# Designing a minibinder for an RXLR effector WY-domain protein

The target is an RXLR phytopathogen effector WY-domain-containing protein from a Desulfobacteraceae bacterium, possibly just one domain of it.

Target sequence: MDIELYNQIVKGSPHLWWWVRERKNLSTESVVEGVLSNGDMDDVLRLLQILGREKVREVFLKQVSRPRHNYRPQTANFFRKLFAQNV

Starting binder sequence: DDELIDKLFKLAKKLAKEYGLSEGAFIMLAIIGFEVLLAIEEESDEEISEEEMEETLEKFAESIAKMMSQ

Backbone model:
């Protein structure tokens, strides 16, 4: 995991991964899932700033393509549409 | 509801153009709208009307535009 991702998001929002003993060892994919699933607006914006929109989109789309994923249907639909926007 | 989310993005795009919002401000507005929809669904059985959603999002769009101009 990028040190900036840890310092800017994971360190300040440990409740998103309350079961993890050493949050420094979280994968980028786990951070994306936790933030998009349960993070607040500031966490989502920081995630997008740090990783870039395209990286977050790539990770997200891979996650929701699995038969079982941890996203609520409405959340998955929202981010699928958000990443489809051409701004 | 998929239809409500489509209306949210249509409205957020309309407001972003009206207030000259950046891409980041548009994303912020869309996320705020989604959080409002989720909060209403959790607290009551009532659905937000399209008019209420537009009024709420317009207030946020105006506030964001003022912050960016300062």
């Amino acid at each position: 995991m990028d040190i900036e991702l840890y310092n800017q998001i994971v360190k300040g929002s440990p409740h998103l991964w309350w079961w993890v003993r050493e949050r420094k060892n979280l994968s980028t994919e786990s951070v994306v899932e936790g933030v998009l699933s349960n993070g607040d607006m500031d966490d989502v914006l920081r995630l997008l700033q740090i990783l870039g929109r395209e990286k977050v989109r790539e990770v997200f789309l891979k996650q929701v393509s699995r038969p079982r994923h941890n996203y609520r249907p409405q959340t998955a639909n929202f981010f699928r549409k958000l990443f489809a926007q051409n701004v | 509801d998929d239809e409500l989310i489509d209306k949210l993005f249509k409205l957020a795009k309309k407001l972003a153009k009206e207030y000259g919002l950046s891409e980041g401000a548009f994303i912020m507005l869309a996320i705020i709208g989604f959080e409002v929809l989720l909060a209403i669904e959790e607290e009551s059985d009532e659905e937000i009307s399209e008019e209420e959603m537009e009024e709420t999002l317009e207030k946020f769009a105006e506030s964001i535009a003022k912050m960016m101009s300062q």

All structures and binding changes here are computed predictions, not laboratory observations.

## 1. Binder positions 9, 26 and 34

Three binder edits come together: phenylalanine 9 to tyrosine, phenylalanine 26 to methionine and phenylalanine 34 to leucine. In the parent, here the starting design, Phe9 rests against target Phe78, Lys81, Leu82 and Gln85. Phe26 covers target Gln85 and Val87, and Phe34 meets target Gln74, Thr75 and Phe78.

The variant is a far poorer predicted binder, with no reliable placement on the target. Altering three interface rings at once probably disrupts too much packing.

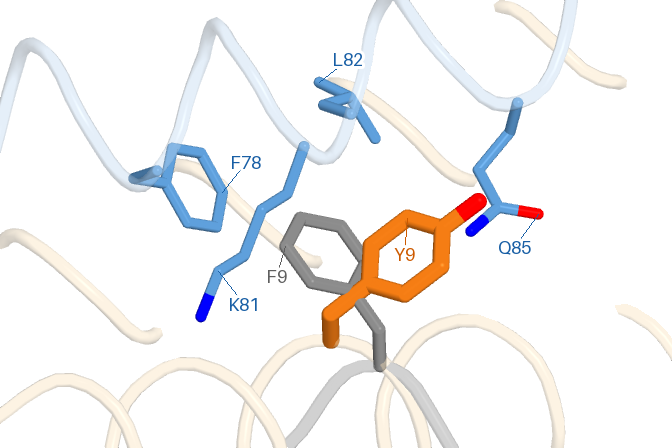
Phenylalanine 9 to tyrosine beside target Phe78, Lys81, Leu82 and Gln85, with the old side chain gray, the new one orange and the target blue. These views use one predicted model apiece and draw its polar contacts as dashes; the text counts only contacts that most of the models share.

## 2. Binder positions 8 and 26

Leucine 8 to tyrosine changes a residue that grazes target Phe78, and phenylalanine 26 to valine changes the ring over target Gln85 and Val87.

The pair is predicted to be very harmful, leaving the binder's position uncertain. Valine may be too short to replace the ring, or tyrosine may crowd its neighbors.

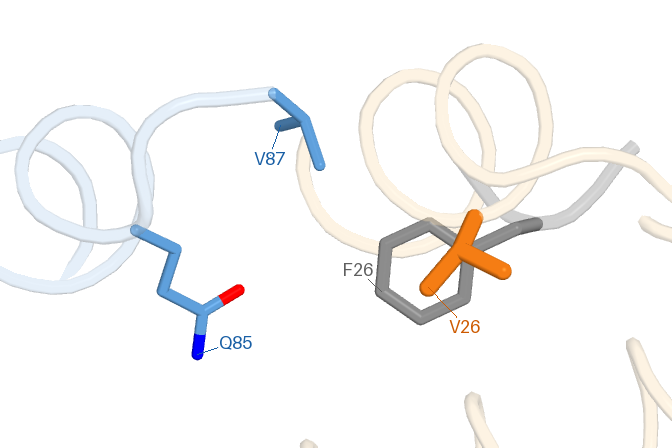
Phenylalanine 26 to valine, with target Gln85 and Val87.

## 3. Binder positions 1 and 6

The edits are aspartate 1 to asparagine and aspartate 6 to alanine. Asp1 has no lasting target contact, while Asp6 forms a salt bridge with target Lys81.

This is a poorer predicted binder. Neither new residue engages the target, and nearby packing shifts. Losing a charge partner for target Lys81 is the likeliest cost.

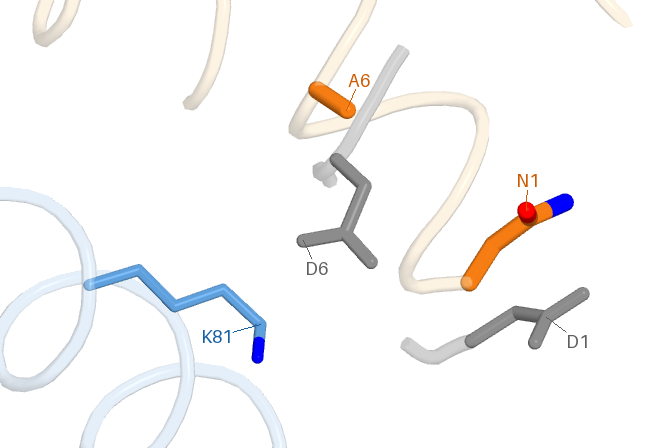
Aspartate 6 to alanine and aspartate 1 to asparagine, with target Lys81.

## 4. Binder positions 5 and 13

Isoleucine 5 to aspartate comes with lysine 13 to leucine. Ile5 sits against target Asn77, Phe78 and Lys81, and Lys13 hydrogen-bonds to target Gln85.

Together they are predicted to be severely harmful, and no dependable complex emerges. Aspartate probably suits the aromatic face of target Phe78 poorly, and leucine's side chain cannot hydrogen-bond.

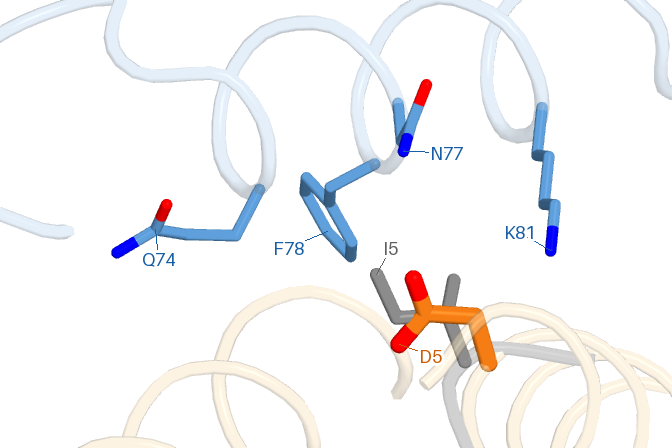
Isoleucine 5 to aspartate, with target Asn77, Phe78 and Lys81.

## 5. Binder positions 5 and 25

This variant takes isoleucine 5 to leucine and alanine 25 to glycine. Ile5 touches target Asn77, Phe78 and Lys81, while Ala25 makes no regular target contact.

The edits are predicted to be helpful, and the variant becomes the parent. Leu5 keeps the same partners and Gly25 gains none. Leucine preserves the hydrophobic contact and may suit the helix better, though either edit could be responsible.

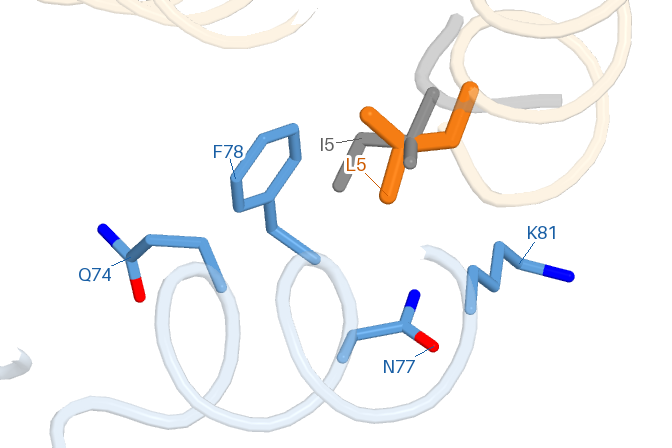
Isoleucine 5 to leucine, with target Asn77, Phe78 and Lys81.

## 6. Binder positions 23 and 34

Glutamate 23 to leucine is paired with phenylalanine 34 to isoleucine. Glu23 forms a salt bridge with target Arg53 and touches target Val87. Phe34 lies on target Gln74, Thr75 and Phe78.

A much poorer predicted binder results, without a trustworthy bound arrangement. A charge pair and a broad ring disappear together, and either loss could matter.

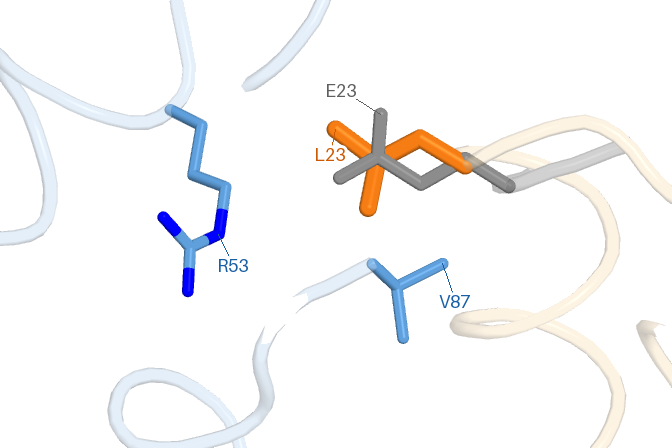
Glutamate 23 to leucine, with target Arg53 and Val87.

## 7. Binder positions 2 and 31

The edits are aspartate 2 to asparagine and isoleucine 31 to leucine. Asp2 hydrogen-bonds to target Asn77 and pairs with the charge of target Lys81. Ile31 nestles against target Met41, Val44 and Phe78.

The combination is predicted to be harmless but no improvement, so the parent stays. Asn2 keeps the hydrogen bond and still touches target Lys81. Leu31 adds target Leu45, while binder Lys13 and Ile27 lose some packing, perhaps cancelling the gain.

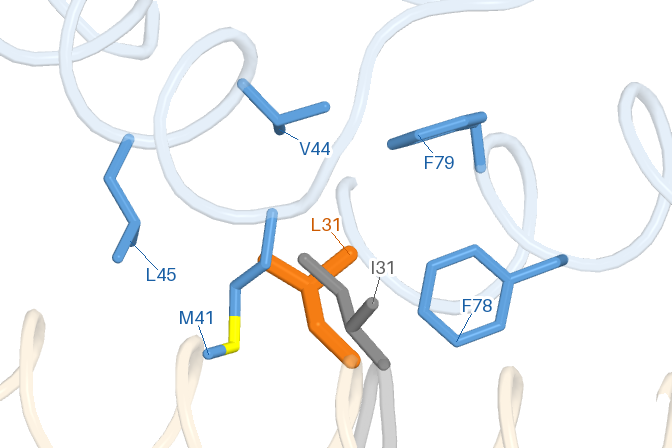
Isoleucine 31 to leucine, with target Met41, Val44, Leu45 and Phe78.

## 8. Binder positions 1, 22 and 31

Aspartate 1 to serine and serine 22 to asparagine alter loop residues with no persistent target contact. Isoleucine 31 to leucine alters the residue against target Met41, Val44 and Phe78.

This is a better predicted binder, and all three edits carry forward. Leu31 has the same partners and the loop residues acquire none, so the contacts do not explain the gain.

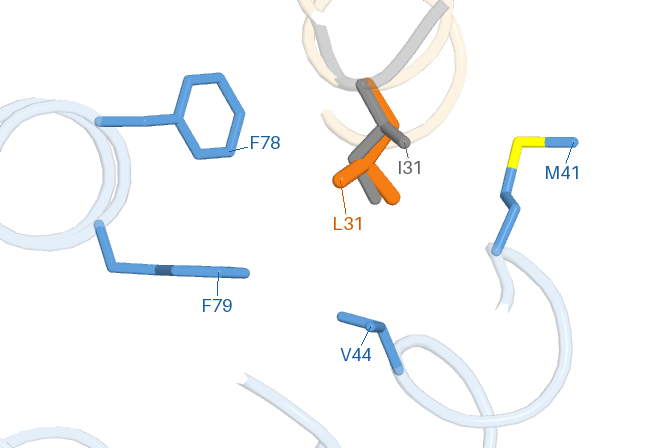
Isoleucine 31 to leucine, with target Met41, Val44 and Phe78.

## 9. Binder positions 26 and 32

Phenylalanine 26 to glycine accompanies isoleucine 32 to valine. Phe26 covers target Gln85 and Val87, and Ile32 touches target Met41.

The edits are predicted to be harmful. Val32 still reaches target Met41, but Gly26 only brushes target Val87, which points to the missing ring as the likelier cause.

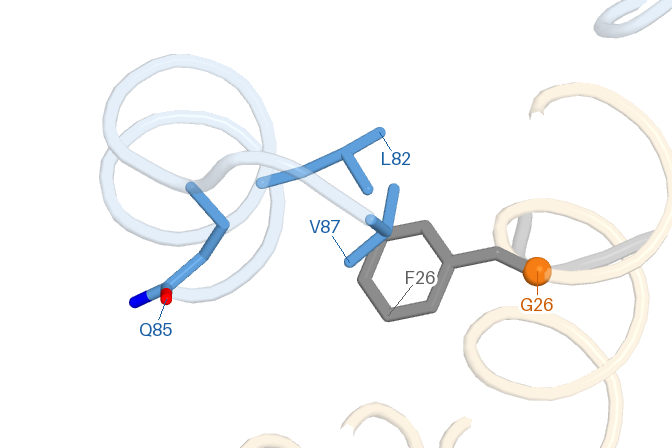
Phenylalanine 26 to glycine, with target Leu82, Gln85 and Val87.

## 10. Binder positions 3, 13 and 26

The edits are glutamate 3 to proline, lysine 13 to glutamate and phenylalanine 26 to serine. Glu3 has no regular target partner, Lys13 hydrogen-bonds to target Gln85, and Phe26 lies against target Gln85 and Val87.

The variant is a far poorer predicted binder. None of the new residues holds a target contact, and binder Asp2 loses its salt bridge to target Lys81. Leaving target Gln85 without two partners is probably costly, and proline may disturb the first helix.

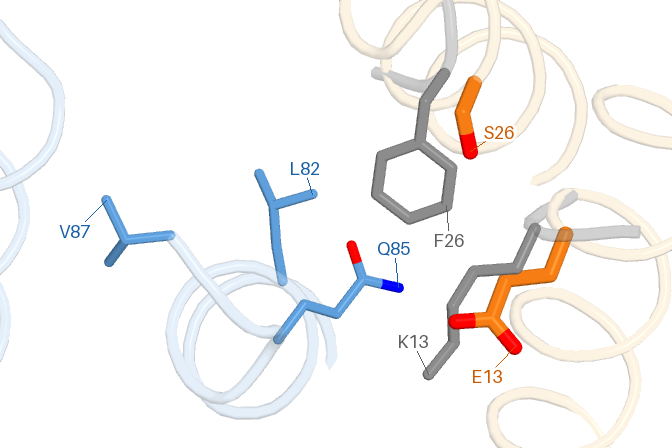
Phenylalanine 26 to serine and lysine 13 to glutamate, with target Gln85 and Val87.

## 11. Binder positions 9 and 26

Phenylalanine 9 to leucine joins phenylalanine 26 to tyrosine. Phe9 touches target Phe78, Lys81, Leu82 and Gln85, and Phe26 touches target Gln85 and Val87.

These edits are predicted to be harmful. Tyr26 keeps its partners and adds target Leu82, but Leu9 no longer reaches target Phe78. That lost ring-to-ring contact may outweigh the gains, although the new hydroxyl could also cost something.

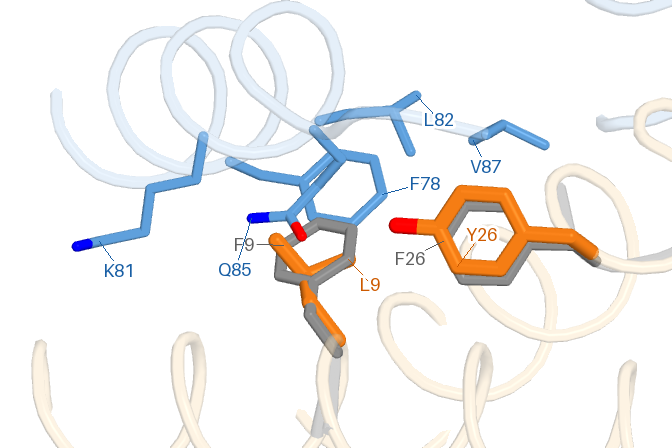
Phenylalanine 9 to leucine and phenylalanine 26 to tyrosine, with target Phe78, Leu82, Gln85 and Val87.

## 12. Binder positions 5 and 26

This variant takes leucine 5 to aspartate and phenylalanine 26 to leucine. Leu5 contacts target Asn77, Phe78 and Lys81, while Phe26 spans target Gln85 and Val87.

It is a much poorer predicted binder. Asp5 hydrogen-bonds to target Asn77 and touches target Lys81 but loses target Phe78, and Leu26 retains only target Val87. New hydrogen bonds, here and elsewhere, apparently cannot replace the lost packing.

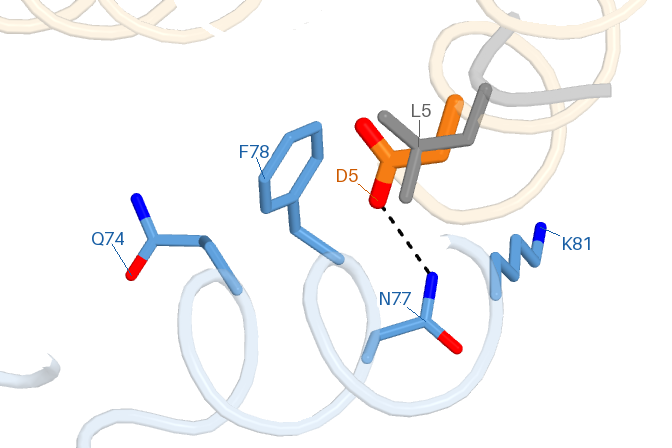
Leucine 5 to aspartate, with target Asn77, Phe78 and Lys81.

## 13. Binder positions 23, 27 and 41

The edits are glutamate 23 to glutamine, isoleucine 27 to serine and glutamate 41 to glutamine. Glu23 has a salt bridge to target Arg53 and touches target Val87. Ile27 meets target Leu48, and Glu41 grazes target Gln74.

The set is predicted to be harmful. Gln23 keeps both neighbors without the charge pairing, Ser27 only skims target Leu82, and Gln41 still grazes target Gln74. The lost salt bridge and hydrophobic contact are both plausible causes.

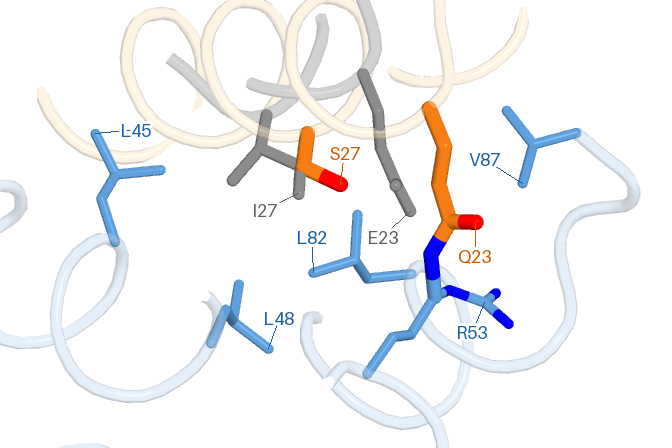
Glutamate 23 to glutamine and isoleucine 27 to serine, with target Leu48, Arg53, Leu82 and Val87.

## 14. Binder positions 2 and 24

Aspartate 2 to asparagine comes with glycine 24 to threonine. Asp2 has a hydrogen bond to target Asn77 and a salt bridge to target Lys81, while Gly24 lightly touches target Leu45.

The variant is a better predicted binder and replaces the parent. Asn2 keeps the hydrogen bond and rests against target Lys81, and Thr24 still only grazes target Leu45. Since Asn2 also appears in the neutral variant 7, threonine may contribute, perhaps by stiffening the helix.

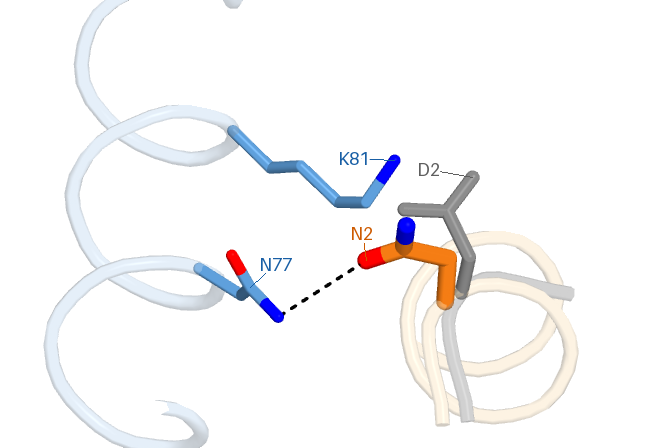
Aspartate 2 to asparagine, with target Asn77 and Lys81.

## 15. Binder positions 37 and 52

Leucine 37 to isoleucine and glutamate 52 to serine change residues with no lasting target contact.

Both together are predicted to be harmless, without benefit, and the parent stays. Neither new residue engages the target, which probably explains the indifference.

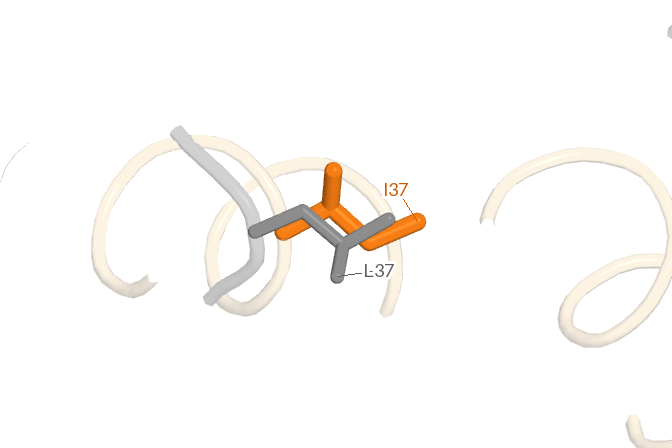
Leucine 37 to isoleucine, with no target residue near enough to draw.

## 16. Binder positions 41 and 55

Glutamate 41 to glutamine is combined with glutamate 55 to lysine. Glu41 brushes target Gln74, and Glu55 has no regular target partner.

Predicted binding is essentially unchanged, so the edits are dropped. The contacts stay alike, suggesting that neither negative charge matters much.

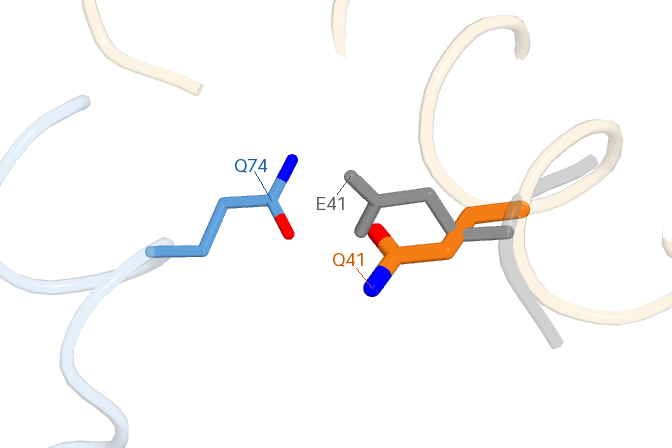
Glutamate 41 to glutamine, with target Gln74.

## 17. Binder positions 15 and 41

Leucine 15 to phenylalanine, off the interface, accompanies glutamate 41 to glutamine, at the fringe near target Gln74.

The variant is neither a better nor a poorer predicted binder, and is not kept. Gln41 now hydrogen-bonds to target Gln74, and Phe15 stays off the target. Such a peripheral bond probably adds little, since water competes for it.

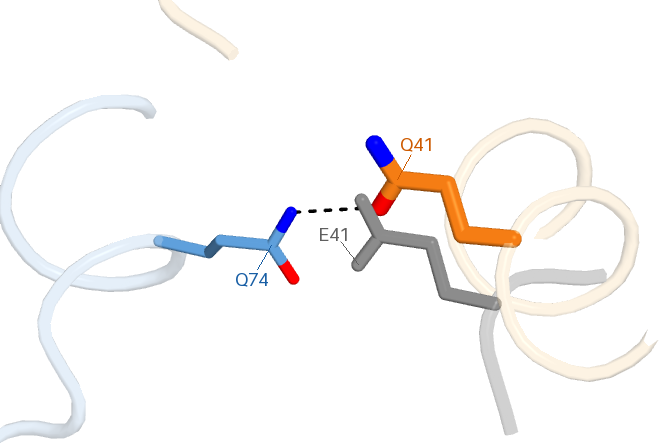
Glutamate 41 to glutamine, beside target Gln74.

## 18. Binder positions 41 and 66

The edits are glutamate 41 to glutamine and lysine 66 to alanine. Glu41 skims target Gln74, while Lys66 holds no target contact.

They are predicted to be harmless but bring no gain, leaving the parent in place. Gln41 makes the same glancing contact and Ala66 makes none, so the interface seems undisturbed.

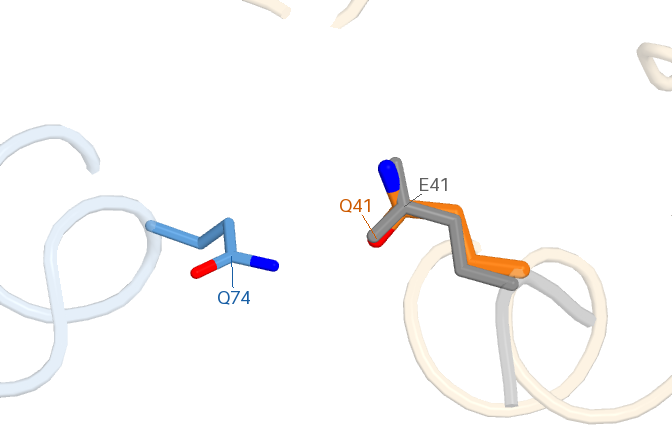
Glutamate 41 to glutamine, next to target Gln74.

## 19. Binder positions 9 and 42

Phenylalanine 9 to tryptophan is paired with glutamate 42 to lysine. Phe9 sits among target Phe78, Lys81, Leu82 and Gln85, and Glu42 has no stable target contact.

The pair is predicted to be very harmful. Trp9 keeps those neighbors, but binder Asn2, Lys13 and Phe26 lose packing against target Lys81, Gln85 and Val87, respectively. The larger ring may wedge the surfaces apart, though an effect of Lys42 cannot be excluded.

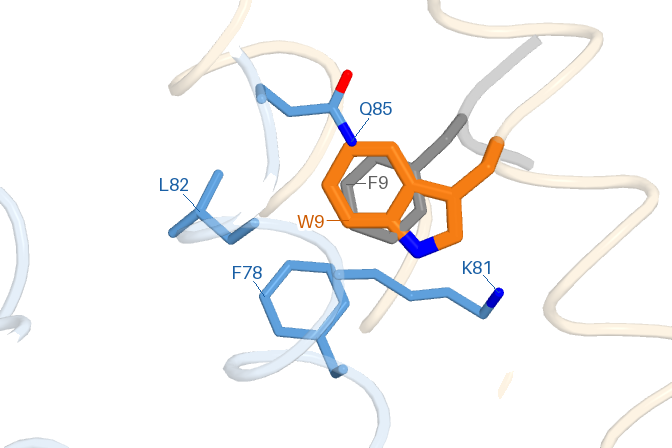
Phenylalanine 9 to tryptophan, with target Phe78, Lys81, Leu82 and Gln85.

## What the predictions favor

Variant 14 is the best design, a far better predicted binder than the start, with a confidently modelled interface. It carries Ser1, Asn2, Leu5, Asn22, Thr24, Gly25 and Leu31.

Final binder sequence: SNELLDKLFKLAKKLAKEYGLNETGFIMLALIGFEVLLAIEEESDEEISEEEMEETLEKFAESIAKMMSQ

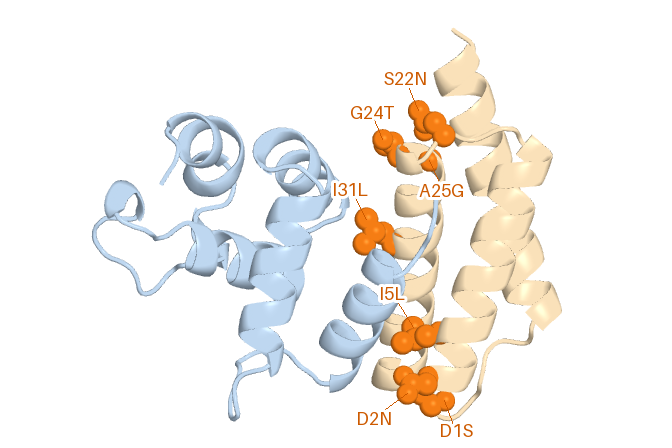
The final complex, with the target pale blue, the binder pale orange and side chains that differ from the start as orange spheres.

The predictions favor hydrophobic cover for target Phe78, supplied by binder Leu5, Phe9, Ala30, Leu31 and Phe34. Binder Ile27, Met28, Leu31 and Ile32 extend it over target Met41, Val44, Leu45 and Leu48. Phenylalanine is favored at binder positions 9, 26 and 34: every variant replacing one is a poorer predicted binder, though always alongside other edits.

Around this core, the models favor acidic side chains at binder positions 6 and 23, facing target Lys81 and Arg53. They also favor hydrogen bonds from binder Asn2 to target Asn77 and from binder Lys13 to target Gln85. Binder position 41 accepts glutamate or glutamine. The changes to avoid, on these predictions, are aspartate at binder position 5, a small polar residue at 27, removal of the two remaining salt bridges, and shrinking or enlarging the three interface rings.